Researcher: The site on this Phasin family protein from Kordiimonadales is a long, largely hydrophobic helical surface with scattered polar groups. How does a minibinder cover it while satisfying both kinds of chemistry?

The target sequence: MATKAEASVEKKIEEATEKMTADLKKGFEAFADFFKTPKLDVTSVIEFQKKNIEAAVEANKIAFEGAKAAAQAQIDMTKDAVAKFNDAATEVFSTKSPESSVTKGYEVAQKMFQSNLKGYREVTDLVIASNQKAVAVLQARYTAGVEELKASA

The starting binder: SNHFFFPDPYADYFREVNKEGAEDVIDSLEKVTKKAEKKTDNKDVKKKIKKLGKKTKKIIEDLAESAEINLGFPVVLILIIFLLALVGLLLSKN

Here is the predicted structure of the unmutated complex.
């Protein structure tokens, strides 16, 4: 199910990363005359920016992994809801009392709604946790980048 | 910002996952709709049950084509609404 689509996405992300790095290199080379100064080391500038791009890609990958976990949790919610829905339909079809049909239908709807709210919170928590990890990657790269600039002075 | 940063390859992934997840829901919805049609002899109620099923299926299909991560939450709400509407239609006959 998701394995084939997941492999395709991973390949496209790798291709996009390579293209972005190559475009950065081409852009830097196209303006090389502006960067011809006695103290500018073109190779070091390119490597610095490559690390920034790689950190952005890693943060995006972490966010994507969290989103995949959240999508799986929503699939599980849906399967549970379908099971409850089928059971409720069976009871409604077998009852001969209008009062029993309404009471049962309302009861199942309330349970499905309560389960849905709980699942929504769990999905939201997964997304928040993954975003926090992704931000931490970017923050670590910022700190490392500042230290690299200080060391090159 | 309100938008989560998912490039197009990620969006394709979620669209495929949503499509596959919706298939089981639609199969169950169609089976329940047909069974409910058989529980009434009233032609008007049968027609309303069939229309309810078709409308619900269309809503689920439209949601499944989105790239949004939260398909499961709205699908459950739609199933709740369908269940309550179905009970109401069957009681109008019973």
């Amino acid at each position: 199910m998701a394995t084939k689509a997941e492999a395709s996405v991973e390949k496209k992300i790798e291709e996009a990363t390579e293209k972005m790095t190559a475009d950065l290199k081409k852009g830097f080379e196209a303006f090389a005359d502006f960067f011809k100064t006695p103290k500018l080391d073109v190779t070091s500038v390119i490597e610095f920016q490559k690390k920034n791009i790689e950190a952005a890609v890693e943060a995006n990958k972490i966010a994507f992994e969290g989103a995949k976990a959240a999508a799986q949790a929503q699939i599980d919610m849906t399967k549970d809801a379908v099971a409850k829905f089928n059971d409720a339909a069976t009871e409604v079809f077998s009852t001969k009392s209008p009062e029993s049909s309404v009471t049962k239908g309302y009861e199942v709807a309330q349970k499905m709604f309560q389960s849905n709210l709980k699942g929504y919170r769990e999905v939201t928590d997964l997304v928040i946790a993954s975003n926090q990890k992704a931000v931490a990657v970017l923050q670590a790269r910022y700190t490392a980048g500042v230290e690299e600039l200080k060391a090159s002075a | 910002s309100n938008h989560f940063f998912f490039p197009d390859p990620y969006a394709d992934y979620f669209r495929e996952v949503n499509k596959e997840g919706a298939e089981d829901v639609i199969d169950s919805l169609e089976k329940v709709t047909k069974k409910a049609e058989k529980k009434t002899d009233n032609k008007d109620v049968k027609k309303k049950i069939k229309k309810l099923g078709k409308k619900t299926k269309k809503i689920i299909e439209d949601l499944a084509e989105s790239a949004e991560i939260n398909l499961g939450f709205p699908v459950v709400l739609i199933l709740i609404i369908f269940l309550l509407a179905l009970v109401g239609l069957l009681l109008s006959k019973n």

Modeller: The binder's first helix runs from target Val9 to Phe93, and its third lies against target Phe85, Met112 and Phe113. Every structure and outcome here is computed, with nothing measured. Each trial substitutes binder residues in the best design so far, the reference.

Researcher: The first trial is I69T. This loop isoleucine touches target Ala67 and Ala70, and its backbone hydrogen-bonds to Gln74.

Modeller: Computed binding goes down, and the variant cannot be placed reliably. Threonine is smaller and more polar, so it probably covers those alanines less well.

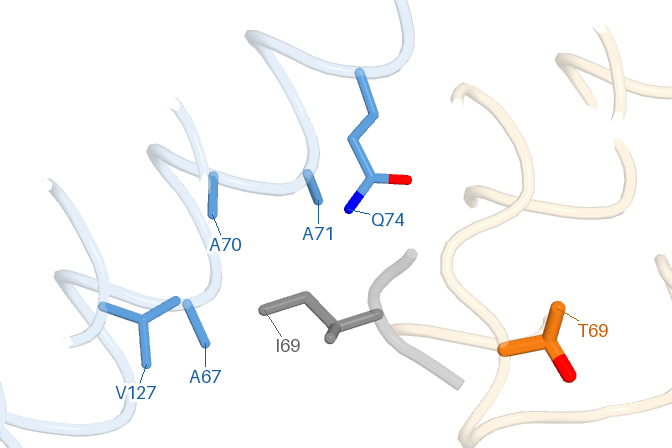
I69T near target Ala67, Ala70 and Gln74, with the old side chain gray, the new one orange and target residues blue. Only one of the repeated predictions is pictured each time, with dashes for its possible hydrogen bonds; some don't hold up in repeat predictions, and the text doesn't count them.

Researcher: What about K39I+I80V+F82Y? Lys39 hydrogen-bonds to the backbone of target Phe93, Ile80 meets target Ala109, Met112 and Phe113, and Phe82 meets target Phe85.

Modeller: The predicted effect is strongly negative, leaving no trustworthy pose. Losing a hydrogen-bond donor, shortening a hydrophobic side chain or adding a hydroxyl could each contribute.

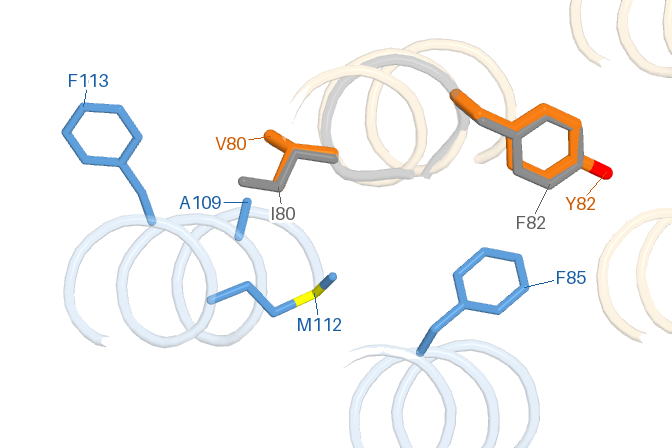
I80V and F82Y with target Phe85, Ala109, Met112 and Phe113.

Researcher: In S28E+I69P+L90F, the loop isoleucine changes again, along with Ser28, hydrogen-bonded to target Asn86, and Leu90, against target Phe93.

Modeller: It is inferior by the score, and its placement is uncertain. Proline may constrain the loop, or the larger side chains may fit poorly.

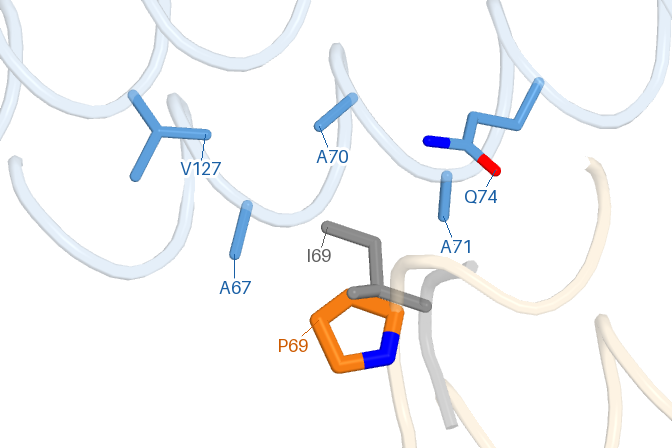
I69P beside target Ala67, Ala70 and Gln74.

Researcher: And F5S+I69H+G72Y? Besides Ile69, it replaces Phe5, which grazes target Asn60, and Gly72, whose backbone bonds to target Gln74.

Modeller: That is predicted to bind worse. Tyr72 reaches target Met77, Thr78 and Asn116, but Ser5 and His69 hold no stable contact. The hydrophobic contact lost may outweigh the gain.

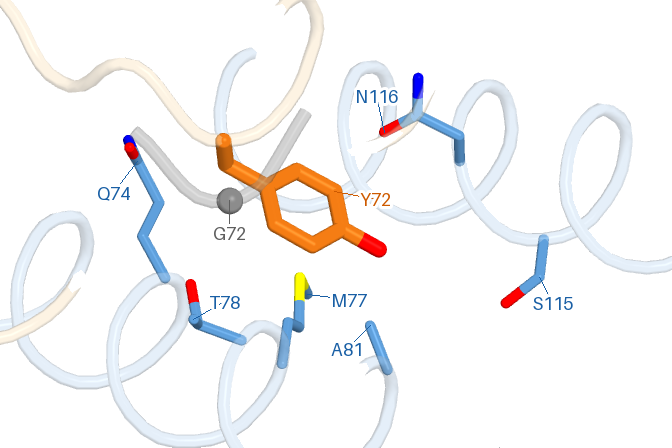
G72Y among target Gln74, Met77, Thr78 and Asn116.

Researcher: Next is F73H+L91E. Phe73 lies against target Asn116 and Tyr120, with a backbone bond to Asn116, while Leu91 touches target Pro98 and Ser101.

Modeller: Computed binding falls sharply, and no dependable pose emerges. Both substitutions make interface positions more polar, which plausibly makes them costlier to bury.

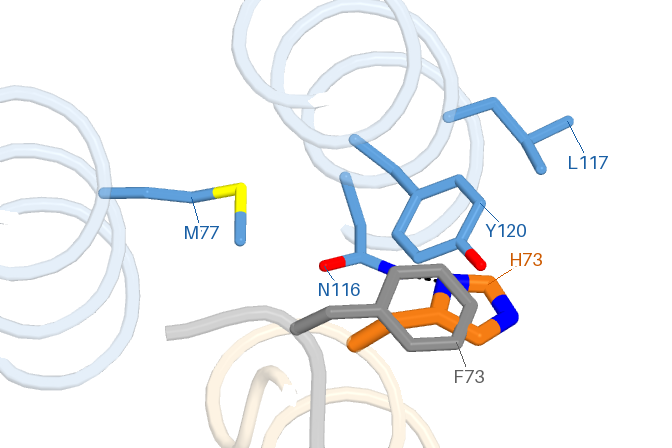
F73H near target Asn116, Leu117 and Tyr120.

Researcher: How does F14N fare? That first-helix ring covers target Ala67 and Ala71.

Modeller: It is computed to be unfavorable. Asn14 makes no lasting contact, although binder Tyr10 and Tyr13 pick up those alanines. Exposed methyl groups likely suit a broad ring better than a small amide.

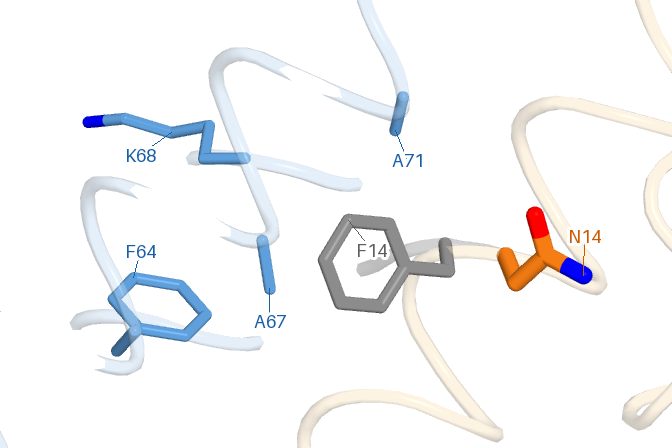
F14N with target Phe64, Ala67, Lys68 and Ala71.

Researcher: G72Q+F73Y changes the third-helix neighbors whose backbones bond to target Gln74 and Asn116, with the ring also touching target Tyr120.

Modeller: The predicted effect is positive, and this becomes the reference. Gln72 rests against target Gln74, while Tyr73 keeps the old contacts and adds target Leu117. Extra side-chain coverage may explain the gain, though neither substitution is tested alone.

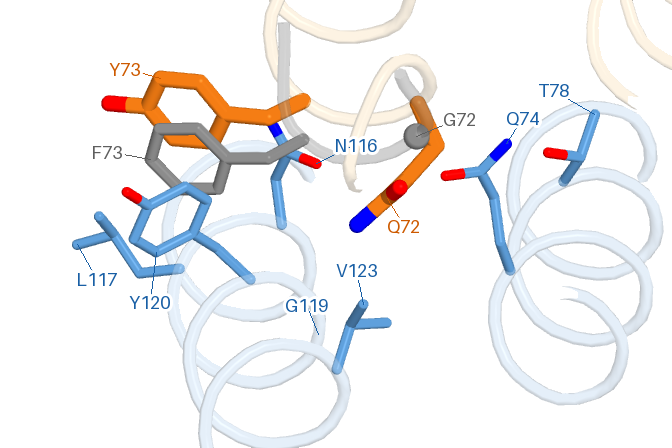
G72Q and F73Y with target Gln74, Asn116, Leu117 and Tyr120.

Researcher: Then comes Y13W+L90I. Tyr13 contacts target Ala5, Glu6, Lys68 and Ala71, and Leu90 contacts target Phe93.

Modeller: Computed binding goes down. Ile90 retains its partner, but Trp13 trades target Ala5 and Glu6 for Val9 and Ala67. The larger ring may bridge the target's helices less well.

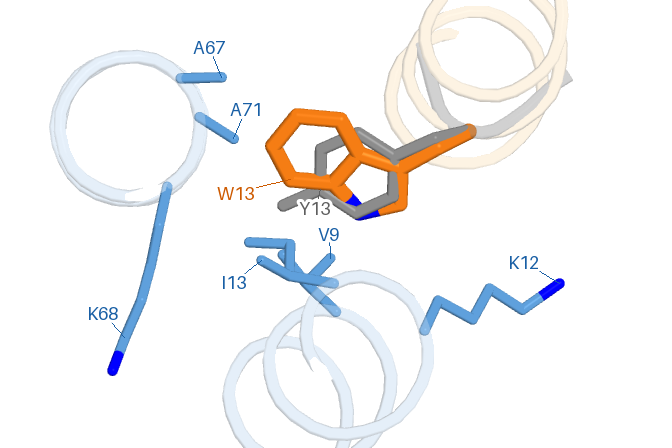
Y13W among target Val9, Ala67, Lys68 and Ala71.

Researcher: What of G21I+D24I+Y73F? Gly21 and Asp24 only brush target Thr78 and Val82, respectively, and Tyr73 meets target Asn116, Leu117 and Tyr120.

Modeller: This is superior by the score and is carried forward. Ile21 contacts target Gln74 and Thr78, and Ile24 contacts target Thr78, Lys79 and Val82. The restored Phe73 keeps the tyrosine's partners, so the likeliest reason is the isoleucines filling a thinly covered stretch.

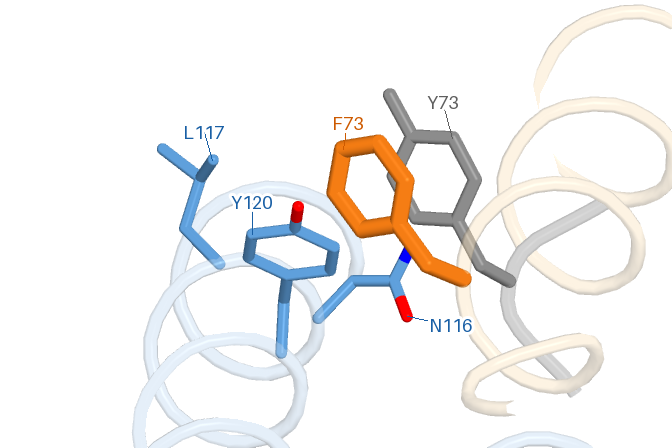
Y73F beside target Asn116, Leu117 and Tyr120.

Researcher: Consider Y10F+L86K. Tyr10 sits on target Ala63, Phe64 and Ala67, and Leu86 on target Phe93.

Modeller: The variant is predicted to bind worse. The pose moves, Phe10 loses target Ala67, and Lys86 has no consistent partner. Either the missing hydroxyl or a charge beside an aromatic patch could be responsible.

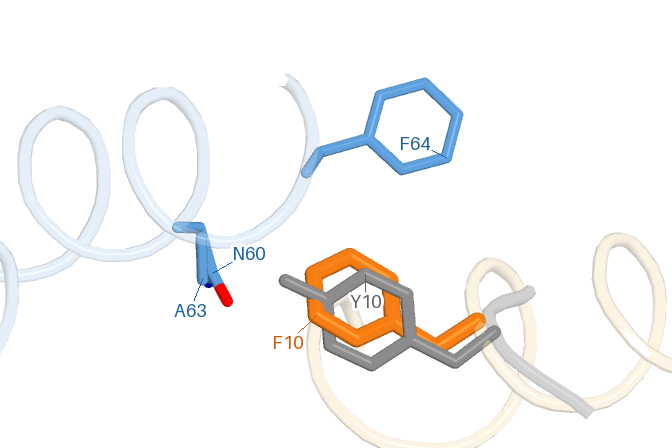
Y10F with target Asn60, Ala63 and Phe64.

Researcher: In V17K+L83Y, the valine touches target Ala71 and Ile75, and the leucine target Phe85 and Ala88.

Modeller: That is computed to be highly unfavorable. The binder shifts, with Lys17 keeping the same neighbors and Tyr83 losing target Ala88. Charge and bulk probably fit poorly on these nonpolar surfaces.

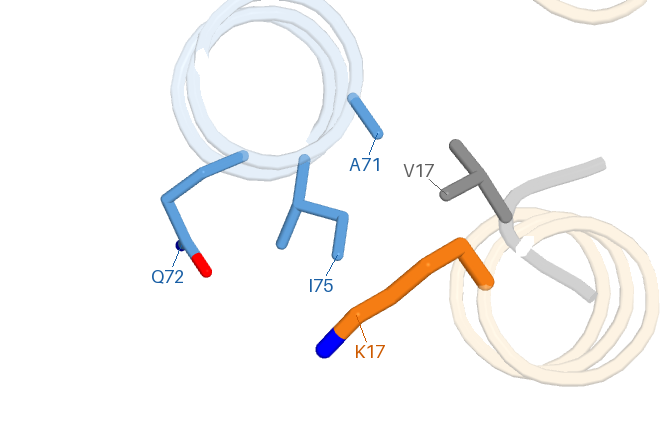
V17K near target Ala71, Gln72 and Ile75.

Researcher: And F4A+E20F+F82Y? Phe4 skims target Ala56 and Asn60, Glu20 leans on target Ile75, and Phe82 on target Phe85.

Modeller: It is far inferior by the score. Phe20 still touches target Ile75, while Ala4 and Tyr82 lack stable contacts. Both trials containing F82Y fare badly, which casts suspicion on that hydroxyl without isolating it.

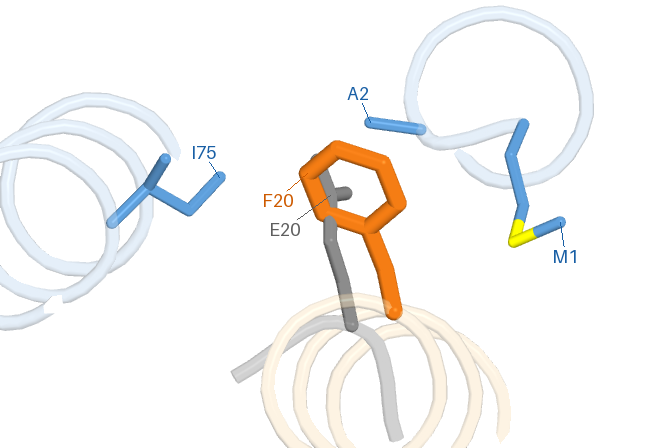
E20F with target Met1, Ala2 and Ile75.

Researcher: F4L+I24A alters that same lightly engaged Phe4, plus Ile24, which covers target Thr78, Lys79 and Val82.

Modeller: Computed binding drops steeply. Leu4 grazes target Asn60, and Ala24 loses the isoleucine's contacts. Alanine is probably too short to span the gap, though the other substitution may contribute.

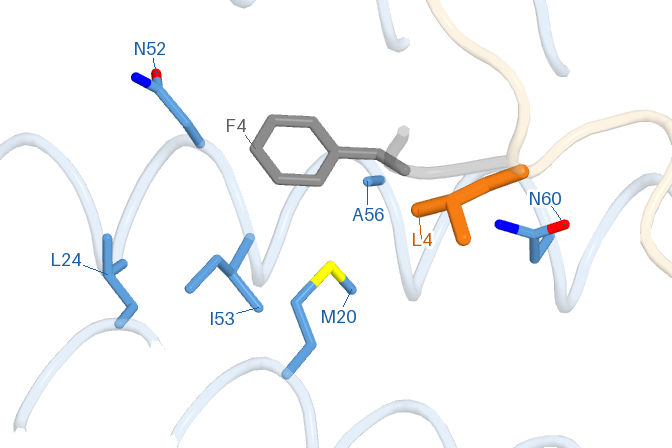
F4L near target Ile53, Ala56 and Asn60.

Researcher: What does P9L do? The first-helix proline makes only faint contact with target Val9 and Ile13.

Modeller: It is predicted to bind better and becomes the reference. Leu9 settles against target Val9 and Lys12. Its longer side chain likely reaches both the valine and the lysine's hydrocarbon stem more fully.

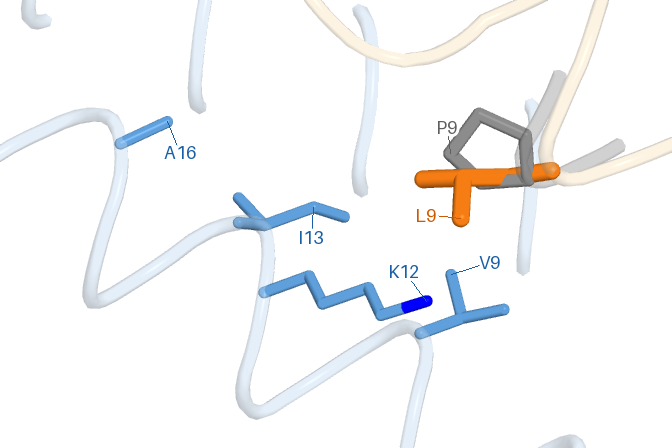
P9L with target Val9, Lys12, Ile13 and Ala16.

Researcher: In E20Y+I24D+E61D, Glu20 touches target Ile75, Ile24 touches target Thr78 and Lys79, and second-helix Glu61 has no regular partner.

Modeller: The predicted effect is strongly negative. The pose changes, with Tyr20 still on target Ile75, Asp24 just reaching target Lys79, and Asp61 unengaged. An opposite charge beside that lysine seems a poor replacement for hydrophobic contact.

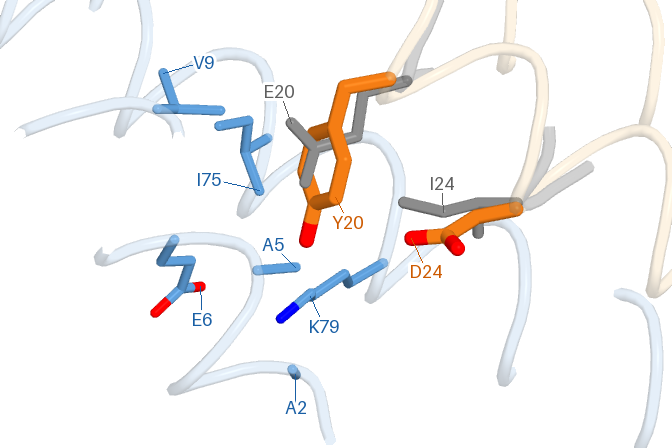
E20Y and I24D with target Ala2, Glu6, Ile75 and Lys79.

Researcher: How about E30K+V76T+L86I? Glu30 makes no steady contact, Val76 meets target Ala81 and Asn116, and Leu86 meets target Phe93.

Modeller: Computed binding is essentially unchanged, so the reference stays. Thr76 and Ile86 keep their partners, probably because their sizes resemble the originals, and Lys30 remains unengaged.

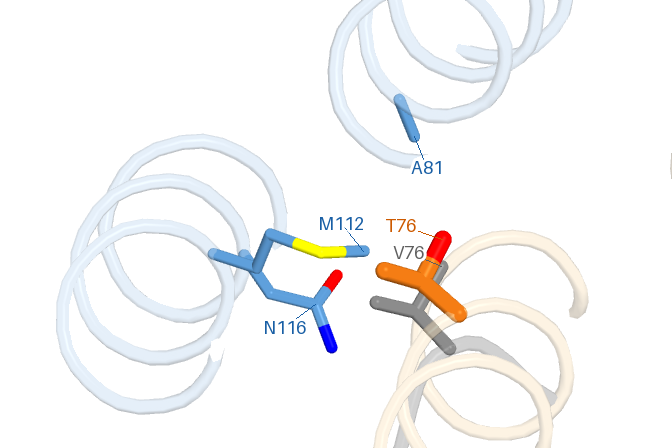
V76T among target Ala81, Met112 and Asn116.

Researcher: And I24S+F73D? Ile24 lies against target Thr78 and Lys79, and Phe73 against target Asn116, Leu117 and Tyr120.

Modeller: It is predicted to bind much worse, with no credible placement. Small polar side chains presumably leave both patches uncovered, but their effects cannot be separated.

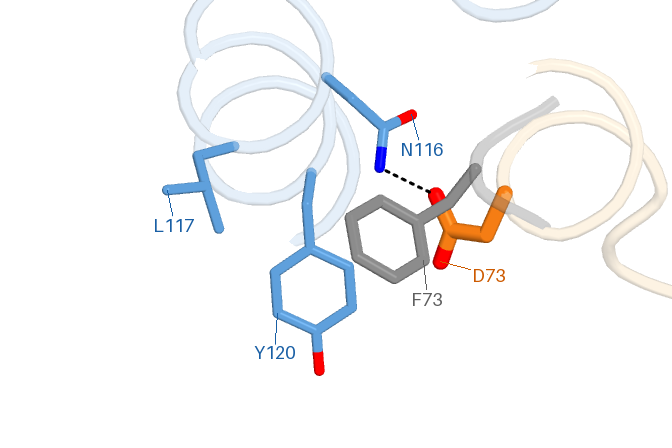
I24S's companion substitution, F73D, beside target Asn116, Leu117 and Tyr120.

Researcher: Which design is best overall?

Modeller: The one carrying P9L+G21I+D24I+G72Q, with position 73 back to phenylalanine. It is far superior to the start by the score, and its interface is predicted with confidence.

Its sequence: SNHFFFPDLYADYFREVNKEIAEIVIDSLEKVTKKAEKKTDNKDVKKKIKKLGKKTKKIIEDLAESAEINLQFPVVLILIIFLLALVGLLLSKN

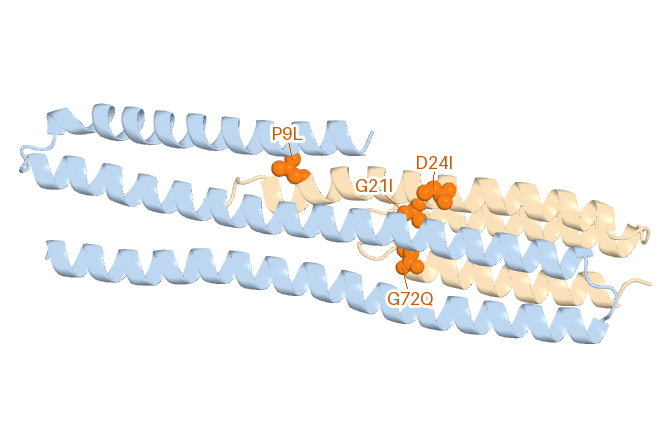
The whole final complex, target pale blue and binder pale orange, with side chains that differ from the start as orange spheres.

Researcher: What does this target want from a binder?

Modeller: The predictions favor continuous, closely fitted hydrophobic coverage. On the binder's first helix, that means Leu9 against target Val9, rings at 10, 13 and 14 around target Phe64, Ala67 and Ala71, compact Val17, and isoleucines at 21 and 24 over target Thr78. On the third, they favor phenylalanine or tyrosine at 73 by target Tyr120, with nonpolar residues at 80, 82, 83 and 86 facing target Phe85, Phe93 and Met112.

Polar groups fit where they have partners: in the final model, binder Ser28 bonds to target Asn86, Lys39 to the backbone of target Phe93, and Gln72 to target Asn116. The predictions argue against polar replacements at binder positions 14 and 69. Less certainly, because the substitutions come in combinations, they disfavor small or polar residues at 24 and 73, charges at 17, 86 and 91, and tyrosine at 82 or 83.